Client: The target is a bacterial HicB-like antitoxin of toxin-antitoxin system domain-containing protein.

Target sequence: MPTIDYRYTAIFEPLEGGGYQVIVPALPEIVTAGRSLEEAREMARDAIRCALEGMAKEKVPFPKDIPKKPRTEKLRVSLKAA

Starting binder, the first incumbent: MSYRFRWRLVKIFLLLIQAIVDILRALGLKDEAYEVLDAAEEIVDAIERENPEFKNEVRMMNRMLRFLRDQVDDDDDDQ

Predicted starting complex, target first:
């Protein structure tokens, strides 16, 4: 059987103490993490596969990925000292 | 039970366990963190026994619980 590739944006947030937690904006129900970036990638790939398989079984259309990756910035905020 | 509802419940369960474990770790309550994880694993085992069709959901829950347990294990780098 030929395979079909689906692409989804994953955000890897570093965790205190090591590892990464994964956010998949198009599949916000996914909760997964890994002890390294490579493990987090593999956990994310597996979680996405499981979610899509469940959608296919119930004939629910696959979500579209977000159009652009999220932007990150450092913002300066000034407060008066208490 | 629909796919969306099952995965919403899985998400809520895992986020709750993670929050509890994170708090217990921050307080230095390592034994209590293990007790929470043990209880969570028993819940997942019961879900699997009662719902064999939730195989993928159980696998994902167990992977996340293992990750949380590894975090607690890492807290005892002390000598």
């Amino acid at each position: 059987m030929p395979t079909i590739d689906y692409r989804y944006t994953a955000i890897f947030e570093p965790l205190e103490g090591g590892g990464y937690q994964v956010i998949v904006p198009a599949l916000p129900e996914i909760v997964t993490a890994g002890r390294s970036l490579e493990e987090a990638r593999e956990m994310a790939r597996d979680a996405i596969r499981c979610a899509l398989e469940g959608m296919a079984k119930e004939k629910v259309p696959f979500p579209k990925d977000i159009p652009k990756k999220p932007r990150t910035e450092k913002l300066r905020v000034s407060l008066k000292a208490a | 039970m629909s796919y969306r509802f099952r995965w919403r419940l899985v998400k809520i369960f895992l986020l709750l366990i993670q929050a509890i474990v994170d708090i217990l770790r921050a307080l230095g309550l390592k034994d209590e963190a293990y007790e929470v994880l043990d209880a969570a694993e028993e819940i997942v085992d019961a879900i699997e026994r009662e719902n064999p069709e939730f195989k993928n959901e159980v696998r994902m829950m167990n992977r996340m619980l293992r990750f949380l347990r590894d975090q607690v294990d890492d807290d005892d780098d002390d000598q």

Every structure and every binding effect we discuss is computed; none has been measured. The first round pairs leucine 14 to glycine with aspartate 70 to glutamine. What do the old residues do, and how does the pair fare?

Consultant: Leu14, on the binder's first helix, packs against target Val31. Asp70, on its third helix, packs on target Arg35 and forms a salt bridge with it. The pair is predicted to be strongly deleterious, so the incumbent stays. The model finds no dependable placement for the new version, leaving no new contacts to describe. A likely factor is that glycine has no side chain to cover Val31 and neutral glutamine cannot pair with Arg35's charge, though the two losses aren't separated.

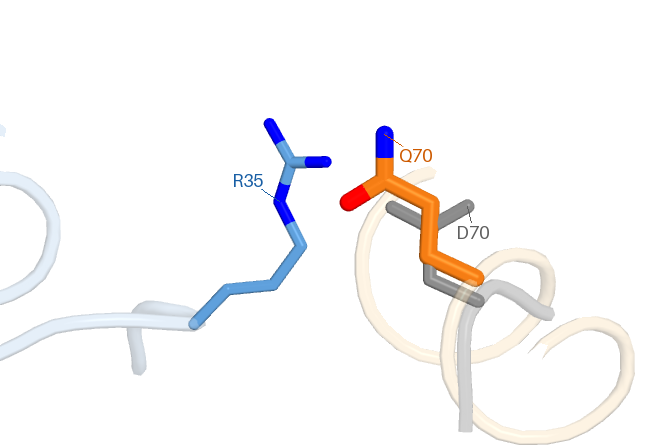
Aspartate 70 to glutamine beside target Arg35, with the old side chain gray, the new one orange and the target's residue blue. In every panel, a dashed line is a polar contact in that particular model; the text counts only contacts that most of the models share.

Client: Next, lysine 11 to valine with glutamine 71 to lysine?

Consultant: Lys11, on helix 1, hydrogen-bonds through its side chain to the backbone of target Pro28 and packs on Glu29 and Val31. Gln71, on helix 3, only grazes target Leu15. The calculation strongly disfavors this pair, and the incumbent is kept. Again the binder has no reliable modelled position. Valine cannot make lysine's hydrogen bond, but whether that loss or the added charge at 71 matters more is unresolved.

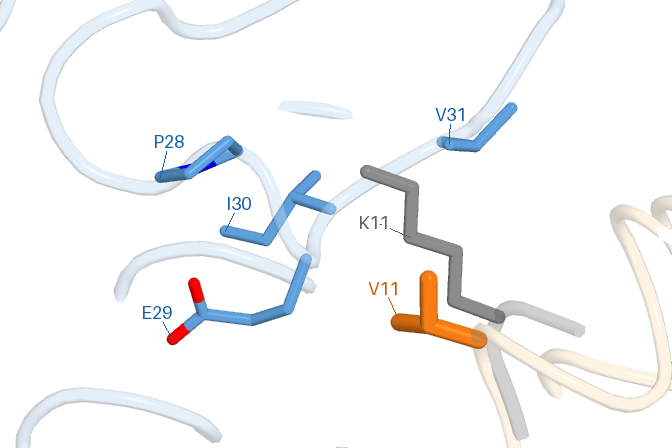
Lysine 11 to valine, shown with target Pro28, Glu29, Ile30 and Val31.

Client: The following round combines leucine 14 to glutamine and phenylalanine 67 to isoleucine. What is at stake?

Consultant: Leu14 covers target Val31, while Phe67, on helix 3, lies against target Ala33, Gly34 and Arg35. Predicted affinity decreases sharply, and the incumbent survives. No trustworthy pose emerges to show what Gln14 or Ile67 would touch. Plausibly, polar glutamine suits Val31 poorly and isoleucine lacks the aromatic ring, but the round cannot apportion blame.

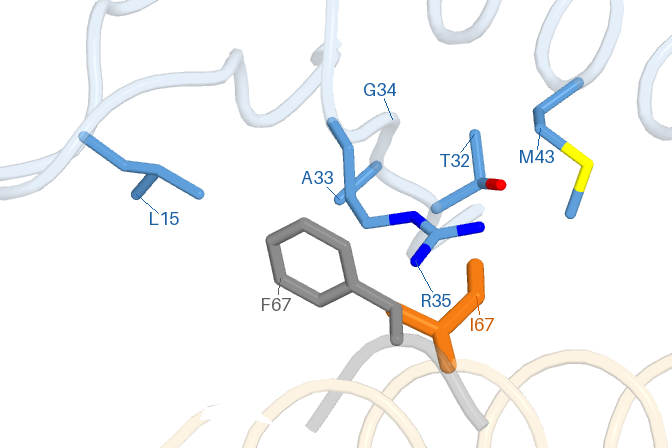
Phenylalanine 67 to isoleucine, shown with target Leu15, Thr32, Ala33, Gly34, Arg35 and Met43.

Client: What about lysine 11 to glycine together with aspartate 70 to glutamate?

Consultant: The residues replaced are Lys11, with its hydrogen bond to the Pro28 backbone and its packing on Glu29 and Val31, and Asp70, paired with Arg35. This pair is predicted to be neutral, so neither substitution is carried forward. Gly11 retains only marginal contact with Glu29 and Val31; Glu70 keeps both the packing and the salt bridge. The acid's preserved charge probably explains why position 70 tolerates the swap. Lys11's contacts may contribute little, unless Glu70 offsets their loss.

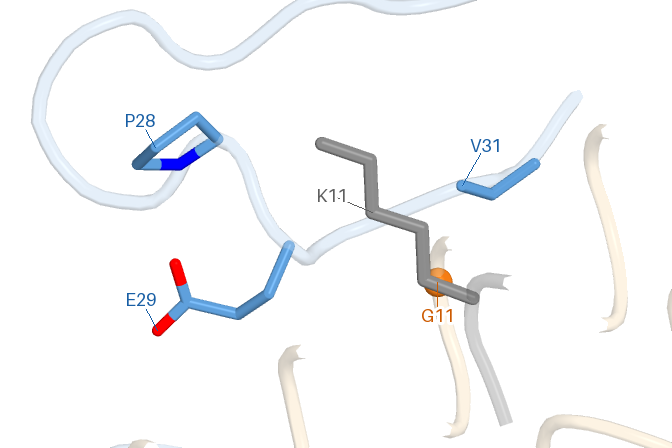
Lysine 11 to glycine, shown with target Pro28, Glu29 and Val31.

Client: Now three at once: leucine 15 to phenylalanine, asparagine 56 to methionine and arginine 59 to leucine.

Consultant: Leu15, on helix 1, packs on target Val31. On helix 3, Asn56 rests against Cys50 and Arg59 makes a salt bridge with Asp46. With all three replaced, the binder is much less likely to bind, by the model, and the incumbent remains. Its placement is too uncertain to assign new contacts. One probable cost is that uncharged leucine cannot pair with Asp46; the effects of Phe15 and Met56 stay hidden inside the combination.

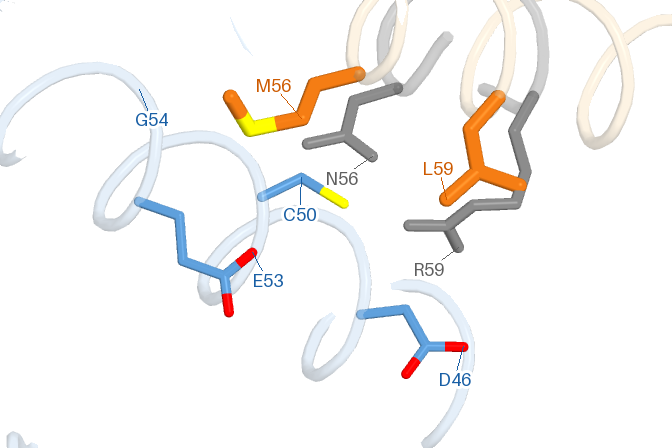
Asparagine 56 to methionine and arginine 59 to leucine, shown with target Asp46, Cys50, Glu53 and Gly54.

Client: Methionine 1 to leucine and phenylalanine 67 to tyrosine come next. Does either residue matter at the interface?

Consultant: Met1, in the binder's leading loop, has no lasting contact with the target. Phe67 does, packing on Ala33, Gly34 and Arg35. The calculation disfavors the pair, plainly though not drastically, and the incumbent holds. No new contacts can be read with confidence. Tyrosine keeps the ring but adds a polar hydroxyl, which may be unwelcome here; the evidence doesn't isolate it from the change at position 1.

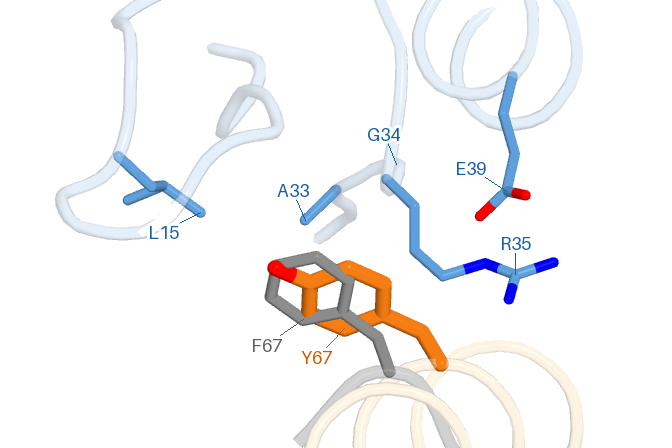
Phenylalanine 67 to tyrosine, shown with target Leu15, Ala33, Gly34, Arg35 and Glu39.

Client: And alanine 26 to arginine with methionine 64 to phenylalanine?

Consultant: Ala26, on helix 1, makes no steady contact with the target; Met64, on helix 3, packs on Thr32 and Ala33. The result is neutral by prediction, and the incumbent is unchanged. Arg26 still finds no steady partner. Phe64 packs on Val31 and Thr32, while binder Tyr3 gains a hydrogen bond to the Cys50 backbone and binder Asp74 a salt bridge with Arg35. Phenylalanine and methionine are both large and nonpolar, which may be why position 64 accepts either.

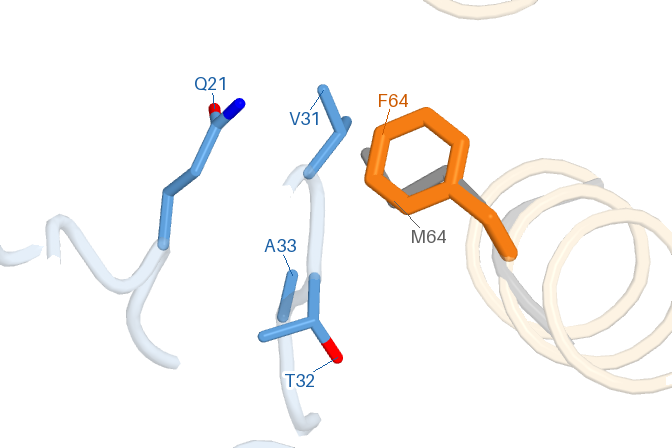
Methionine 64 to phenylalanine, shown with target Gln21, Val31, Thr32 and Ala33.

Client: Tryptophan 7 to phenylalanine is then tried alongside lysine 11 to glycine. What changes?

Consultant: Trp7, on helix 1, packs on target Glu29, and Lys11 has the Pro28, Glu29 and Val31 contacts described earlier. Predicted affinity increases greatly: this version becomes the incumbent, carrying Phe7 and Gly11 forward. Phe7 reaches Glu29, Ile30 and Ala51, whereas Gly11 touches little. Binder Arg4 gains a hydrogen bond to the Ala26 backbone and packing on Glu29 and Met55. In exchange, Tyr3 loses its hydrogen bond to the Ala51 backbone and Asn56 its packing on Cys50. Perhaps the smaller aromatic ring fits this surface better, but no round tests it without Gly11.

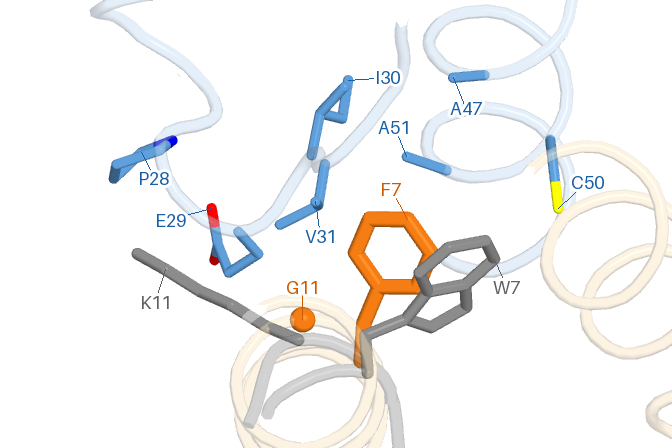
Tryptophan 7 to phenylalanine and lysine 11 to glycine, shown with target Pro28, Glu29, Ile30, Val31, Ala47, Cys50 and Ala51.

Client: From that incumbent, how do phenylalanine 7 to lysine and aspartate 70 to leucine do?

Consultant: Phe7 packs on Glu29, Ile30 and Ala51, and Asp70 forms a salt bridge with Arg35. Replacing both is predicted to be severely deleterious; the incumbent is retained. The model offers no confident account of the new side chains. Lysine gives up the nonpolar ring and leucine gives up the charge that pairs with Arg35. Either loss could contribute.

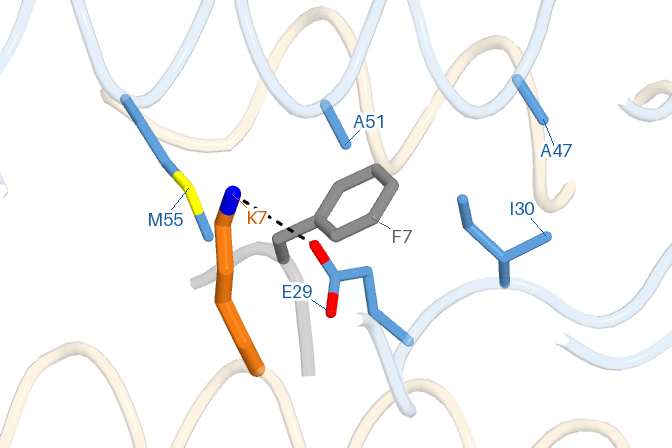
Phenylalanine 7 to lysine, shown with target Glu29, Ile30, Ala47, Ala51 and Met55.

Client: Another triple: arginine 4 to glutamine, glutamate 57 to tyrosine and aspartate 70 to proline.

Consultant: Arg4, on helix 1, hydrogen-bonds to the Ala26 backbone, forms a salt bridge with Glu29 and packs on Glu29 and Met55. Glu57, on helix 3, packs on Cys50; Asp70 pairs with Arg35. By the model, the triple is far less likely to bind, and it is set aside. Its pose is unreliable. Glutamine and proline both lack the charges needed for the old salt bridges, and proline tends to disrupt helices, so several causes are possible.

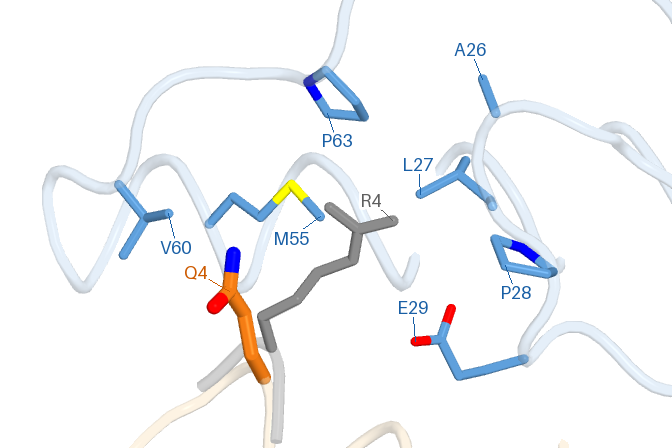
Arginine 4 to glutamine, shown with target Ala26, Leu27, Pro28, Glu29, Met55, Val60 and Pro63.

Client: Arginine 63 to asparagine, methionine 64 to phenylalanine and aspartate 70 to glutamate form the next round. What do they replace?

Consultant: All three sit on helix 3. Arg63 packs on target Met43 and pairs with Asp46; Met64 packs on Val31, Thr32 and Ala33; Asp70 has its salt bridge with Arg35. The calculation favors the triple, and Asn63, Phe64 and Glu70 join the incumbent. Asn63 keeps the Met43 contact without the salt bridge, and Phe64 covers the same three residues as methionine. Glu70 packs on Arg35 as well as pairing with it, although it lies near like-charged Glu39. Arg4 loses its packing on Glu29. The added Arg35 packing may help, but the gain belongs to the combination.

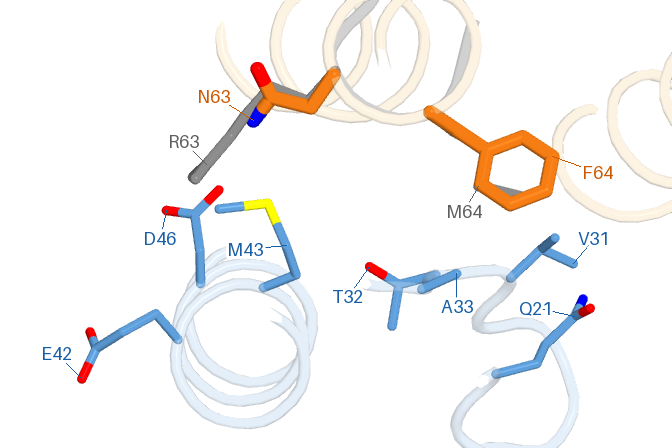
Methionine 64 to phenylalanine and arginine 63 to asparagine, shown with target Gln21, Val31, Thr32, Ala33, Glu42, Met43 and Asp46.

Client: What if tyrosine 3 becomes leucine while glycine 11 returns to lysine?

Consultant: Tyr3, on helix 1, packs on Ala51, Gly54, Met55 and Glu58. Its side chain hydrogen-bonds to the Cys50 backbone, and its own backbone hydrogen-bonds to Glu58. Gly11 barely meets Glu29 and Val31. The swap is predicted to be strongly deleterious, leaving the incumbent in place. Leu3 keeps packing on Gly54, Met55 and Glu58 but loses both hydrogen bonds, which may hurt. Lys11 regains its Pro28 bond and its packing on Glu29 and Val31. Elsewhere contacts are both gained and lost, including Leu15's packing on Val31; they don't fully explain so large a drop.

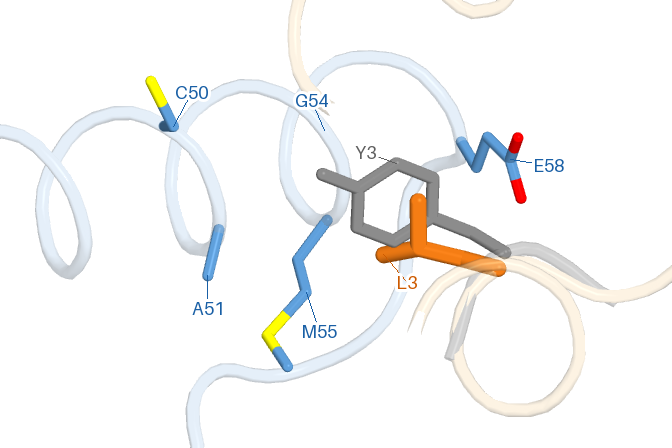
Tyrosine 3 to leucine, shown with target Cys50, Ala51, Gly54, Met55 and Glu58.

Client: Leucine 15 to serine, glutamate 57 to aspartate and arginine 59 to glutamine?

Consultant: Leu15 covers Val31, Glu57 packs on Cys50, and Arg59 pairs with Asp46. Predicted affinity falls heavily, so nothing is adopted. Ser15 scarcely reaches Val31, and Gln59 has no steady target contact, while Asp57 still packs on Cys50. The likeliest costs are therefore the lost nonpolar cover at 15 and the lost charge at 59, in unknown proportion.

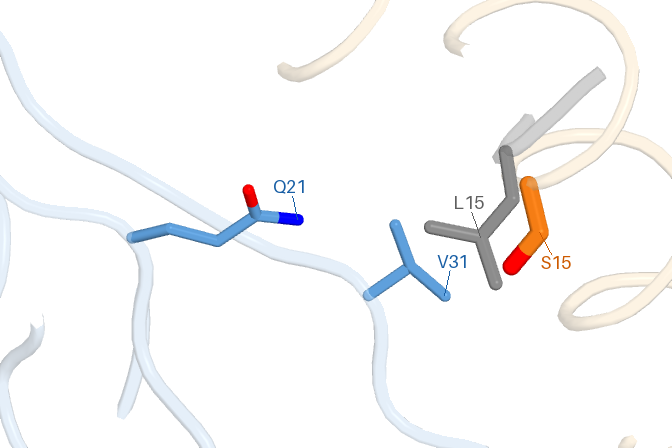
Leucine 15 to serine, shown with target Gln21 and Val31.

Client: Then arginine 4 to methionine with phenylalanine 67 to leucine.

Consultant: Arg4 hydrogen-bonds to the Ala26 backbone, pairs with Glu29 and packs on Met55. Phe67 packs on Leu15, Ala33, Gly34 and Arg35 of the target. The model strongly disfavors replacing them together, and the incumbent stands. It gives no dependable new contacts. Methionine cannot supply arginine's charge, and leucine has no aromatic ring; both may matter.

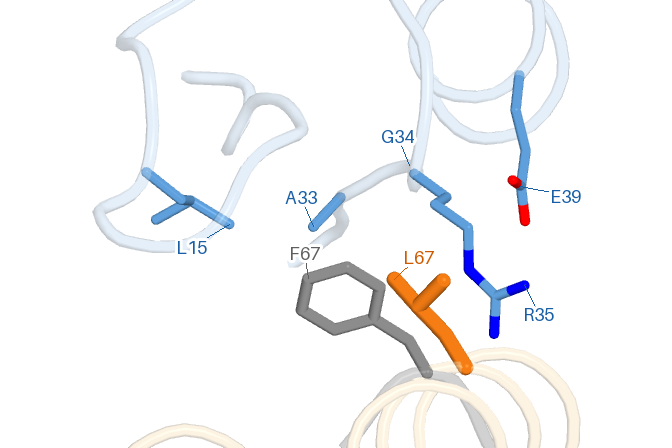
Phenylalanine 67 to leucine, shown with target Leu15, Ala33, Gly34, Arg35 and Glu39.

Client: Does a positive charge suffice at position 4? The round pairs arginine 4 to lysine with glutamate 70 to methionine.

Consultant: Arg4 has the Ala26, Glu29 and Met55 contacts just described; Glu70 packs on and pairs with Arg35, near Glu39. The outcome is much worse by prediction, and both residues are retained. Lys4 only brushes Glu29 and Glu58. Met70 still packs on Arg35 but cannot form the salt bridge. Charge alone thus seems not to preserve Arg4's contacts, though the loss at 70 clouds the verdict.

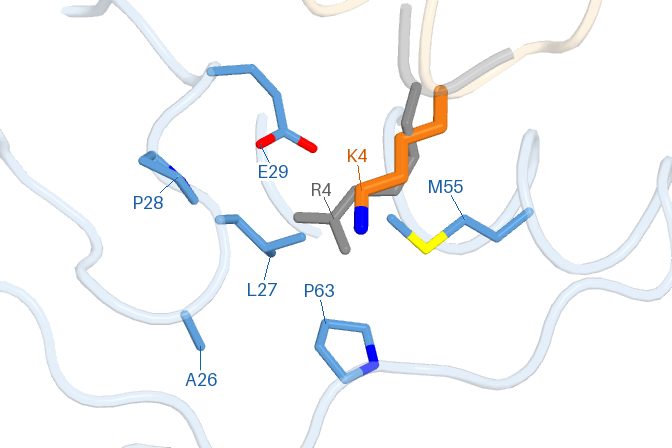
Arginine 4 to lysine, shown with target Ala26, Leu27, Pro28, Glu29, Met55 and Pro63.

Client: Phenylalanine 67 to leucine appears again, now with arginine 8 to leucine. What does Arg8 do?

Consultant: Arg8, on helix 1, makes only slight contact with Glu29, whereas Phe67 has its broad packing around Arg35. This pair too is predicted to be highly deleterious, and the incumbent is unchanged. No reliable pose shows the replacements' contacts. Given Arg8's small role, losing the ring at 67 is the more plausible cause, but it is not proven.

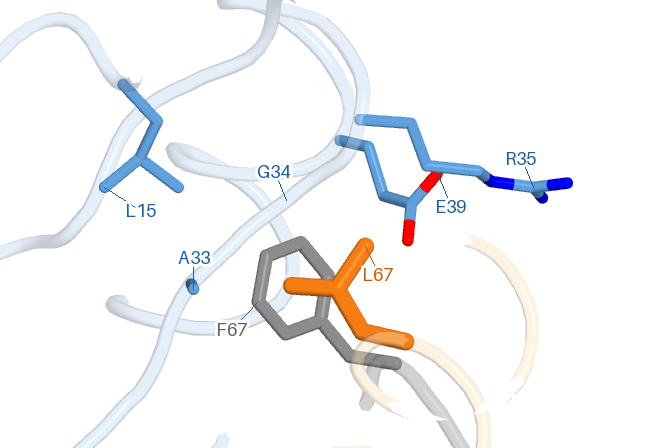
Phenylalanine 67 to leucine in the round with arginine 8 to leucine, shown with target Leu15, Ala33, Gly34, Arg35 and Glu39.

Client: And tyrosine 3 to valine with phenylalanine 54 to tryptophan?

Consultant: Tyr3 has the packing and two hydrogen bonds described before; Phe54, in a binder loop, has no steady target contact. The pair is predicted to be beneficial, and Val3 and Trp54 enter the incumbent. Val3 keeps its packing on Gly54, Met55 and Glu58 and its backbone hydrogen bond to Glu58, but loses the side-chain bond to Cys50. Arg59 gains packing on Cys50, and Met60 trades Ala47 for Ile30 and Val31. Glu57 loses Cys50. The extra nonpolar packing by Met60 may help; Trp54's share is unclear.

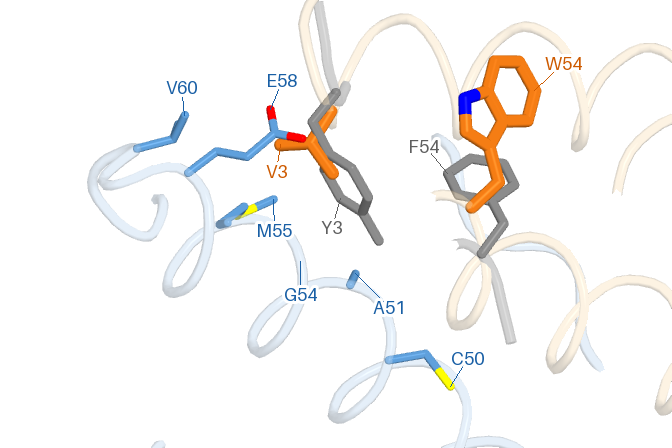
Tyrosine 3 to valine and phenylalanine 54 to tryptophan, shown with target Cys50, Ala51, Gly54, Met55, Glu58 and Val60.

Client: Which design finishes as the overall best?

Consultant: That last one, with Val3, Phe7, Gly11, Trp54, Asn63, Phe64 and Glu70. It is predicted to bind far better than the starting design.

Final sequence: MSVRFRFRLVGIFLLLIQAIVDILRALGLKDEAYEVLDAAEEIVDAIERENPEWKNEVRMMNNFLRFLREQVDDDDDDQ

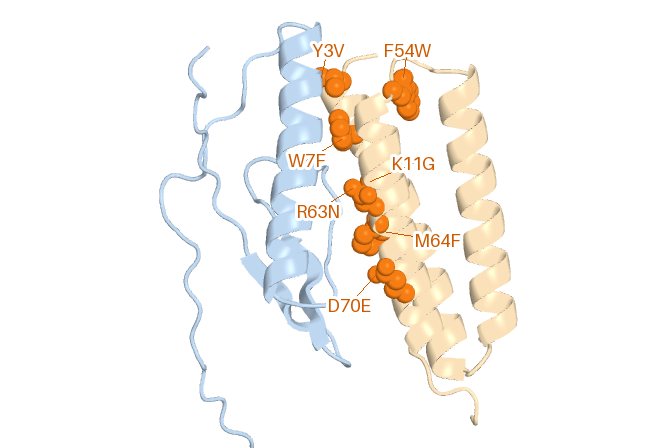
The whole final complex, with the target pale blue, the binder pale orange and the side chains that differ from the start as orange spheres.

Client: So what does this target want from a binder?

Consultant: The predictions favor nonpolar cover over Val31, from Leu14, Leu15 and a large residue at 64, where methionine and phenylalanine both serve. Phe67 should stay aromatic and nonpolar: isoleucine, leucine and tyrosine all appear in disfavored rounds, though always with a partner. Phenylalanine looks better than tryptophan at 7, with Gly11's contribution unresolved.

Charge needs matching. Arg4 serves Glu29 and the Ala26 backbone, and Arg59 serves Asp46; every replacement tried at either position falls in a disfavored combination. Position 70 wants an acid facing Arg35, and either aspartate or glutamate is tolerated. Position 63 can give up its arginine in a favorable combination that keeps Arg59.

At position 3, valine works alongside Trp54, while leucine fails alongside Lys11, so that lesson is tentative. Position 11 seems able to do without lysine's contacts, yet valine there sits in a disfavored pair. Above all, avoid uncovering Val31 or leaving Arg35, Asp46 and Glu29 without their opposite charges.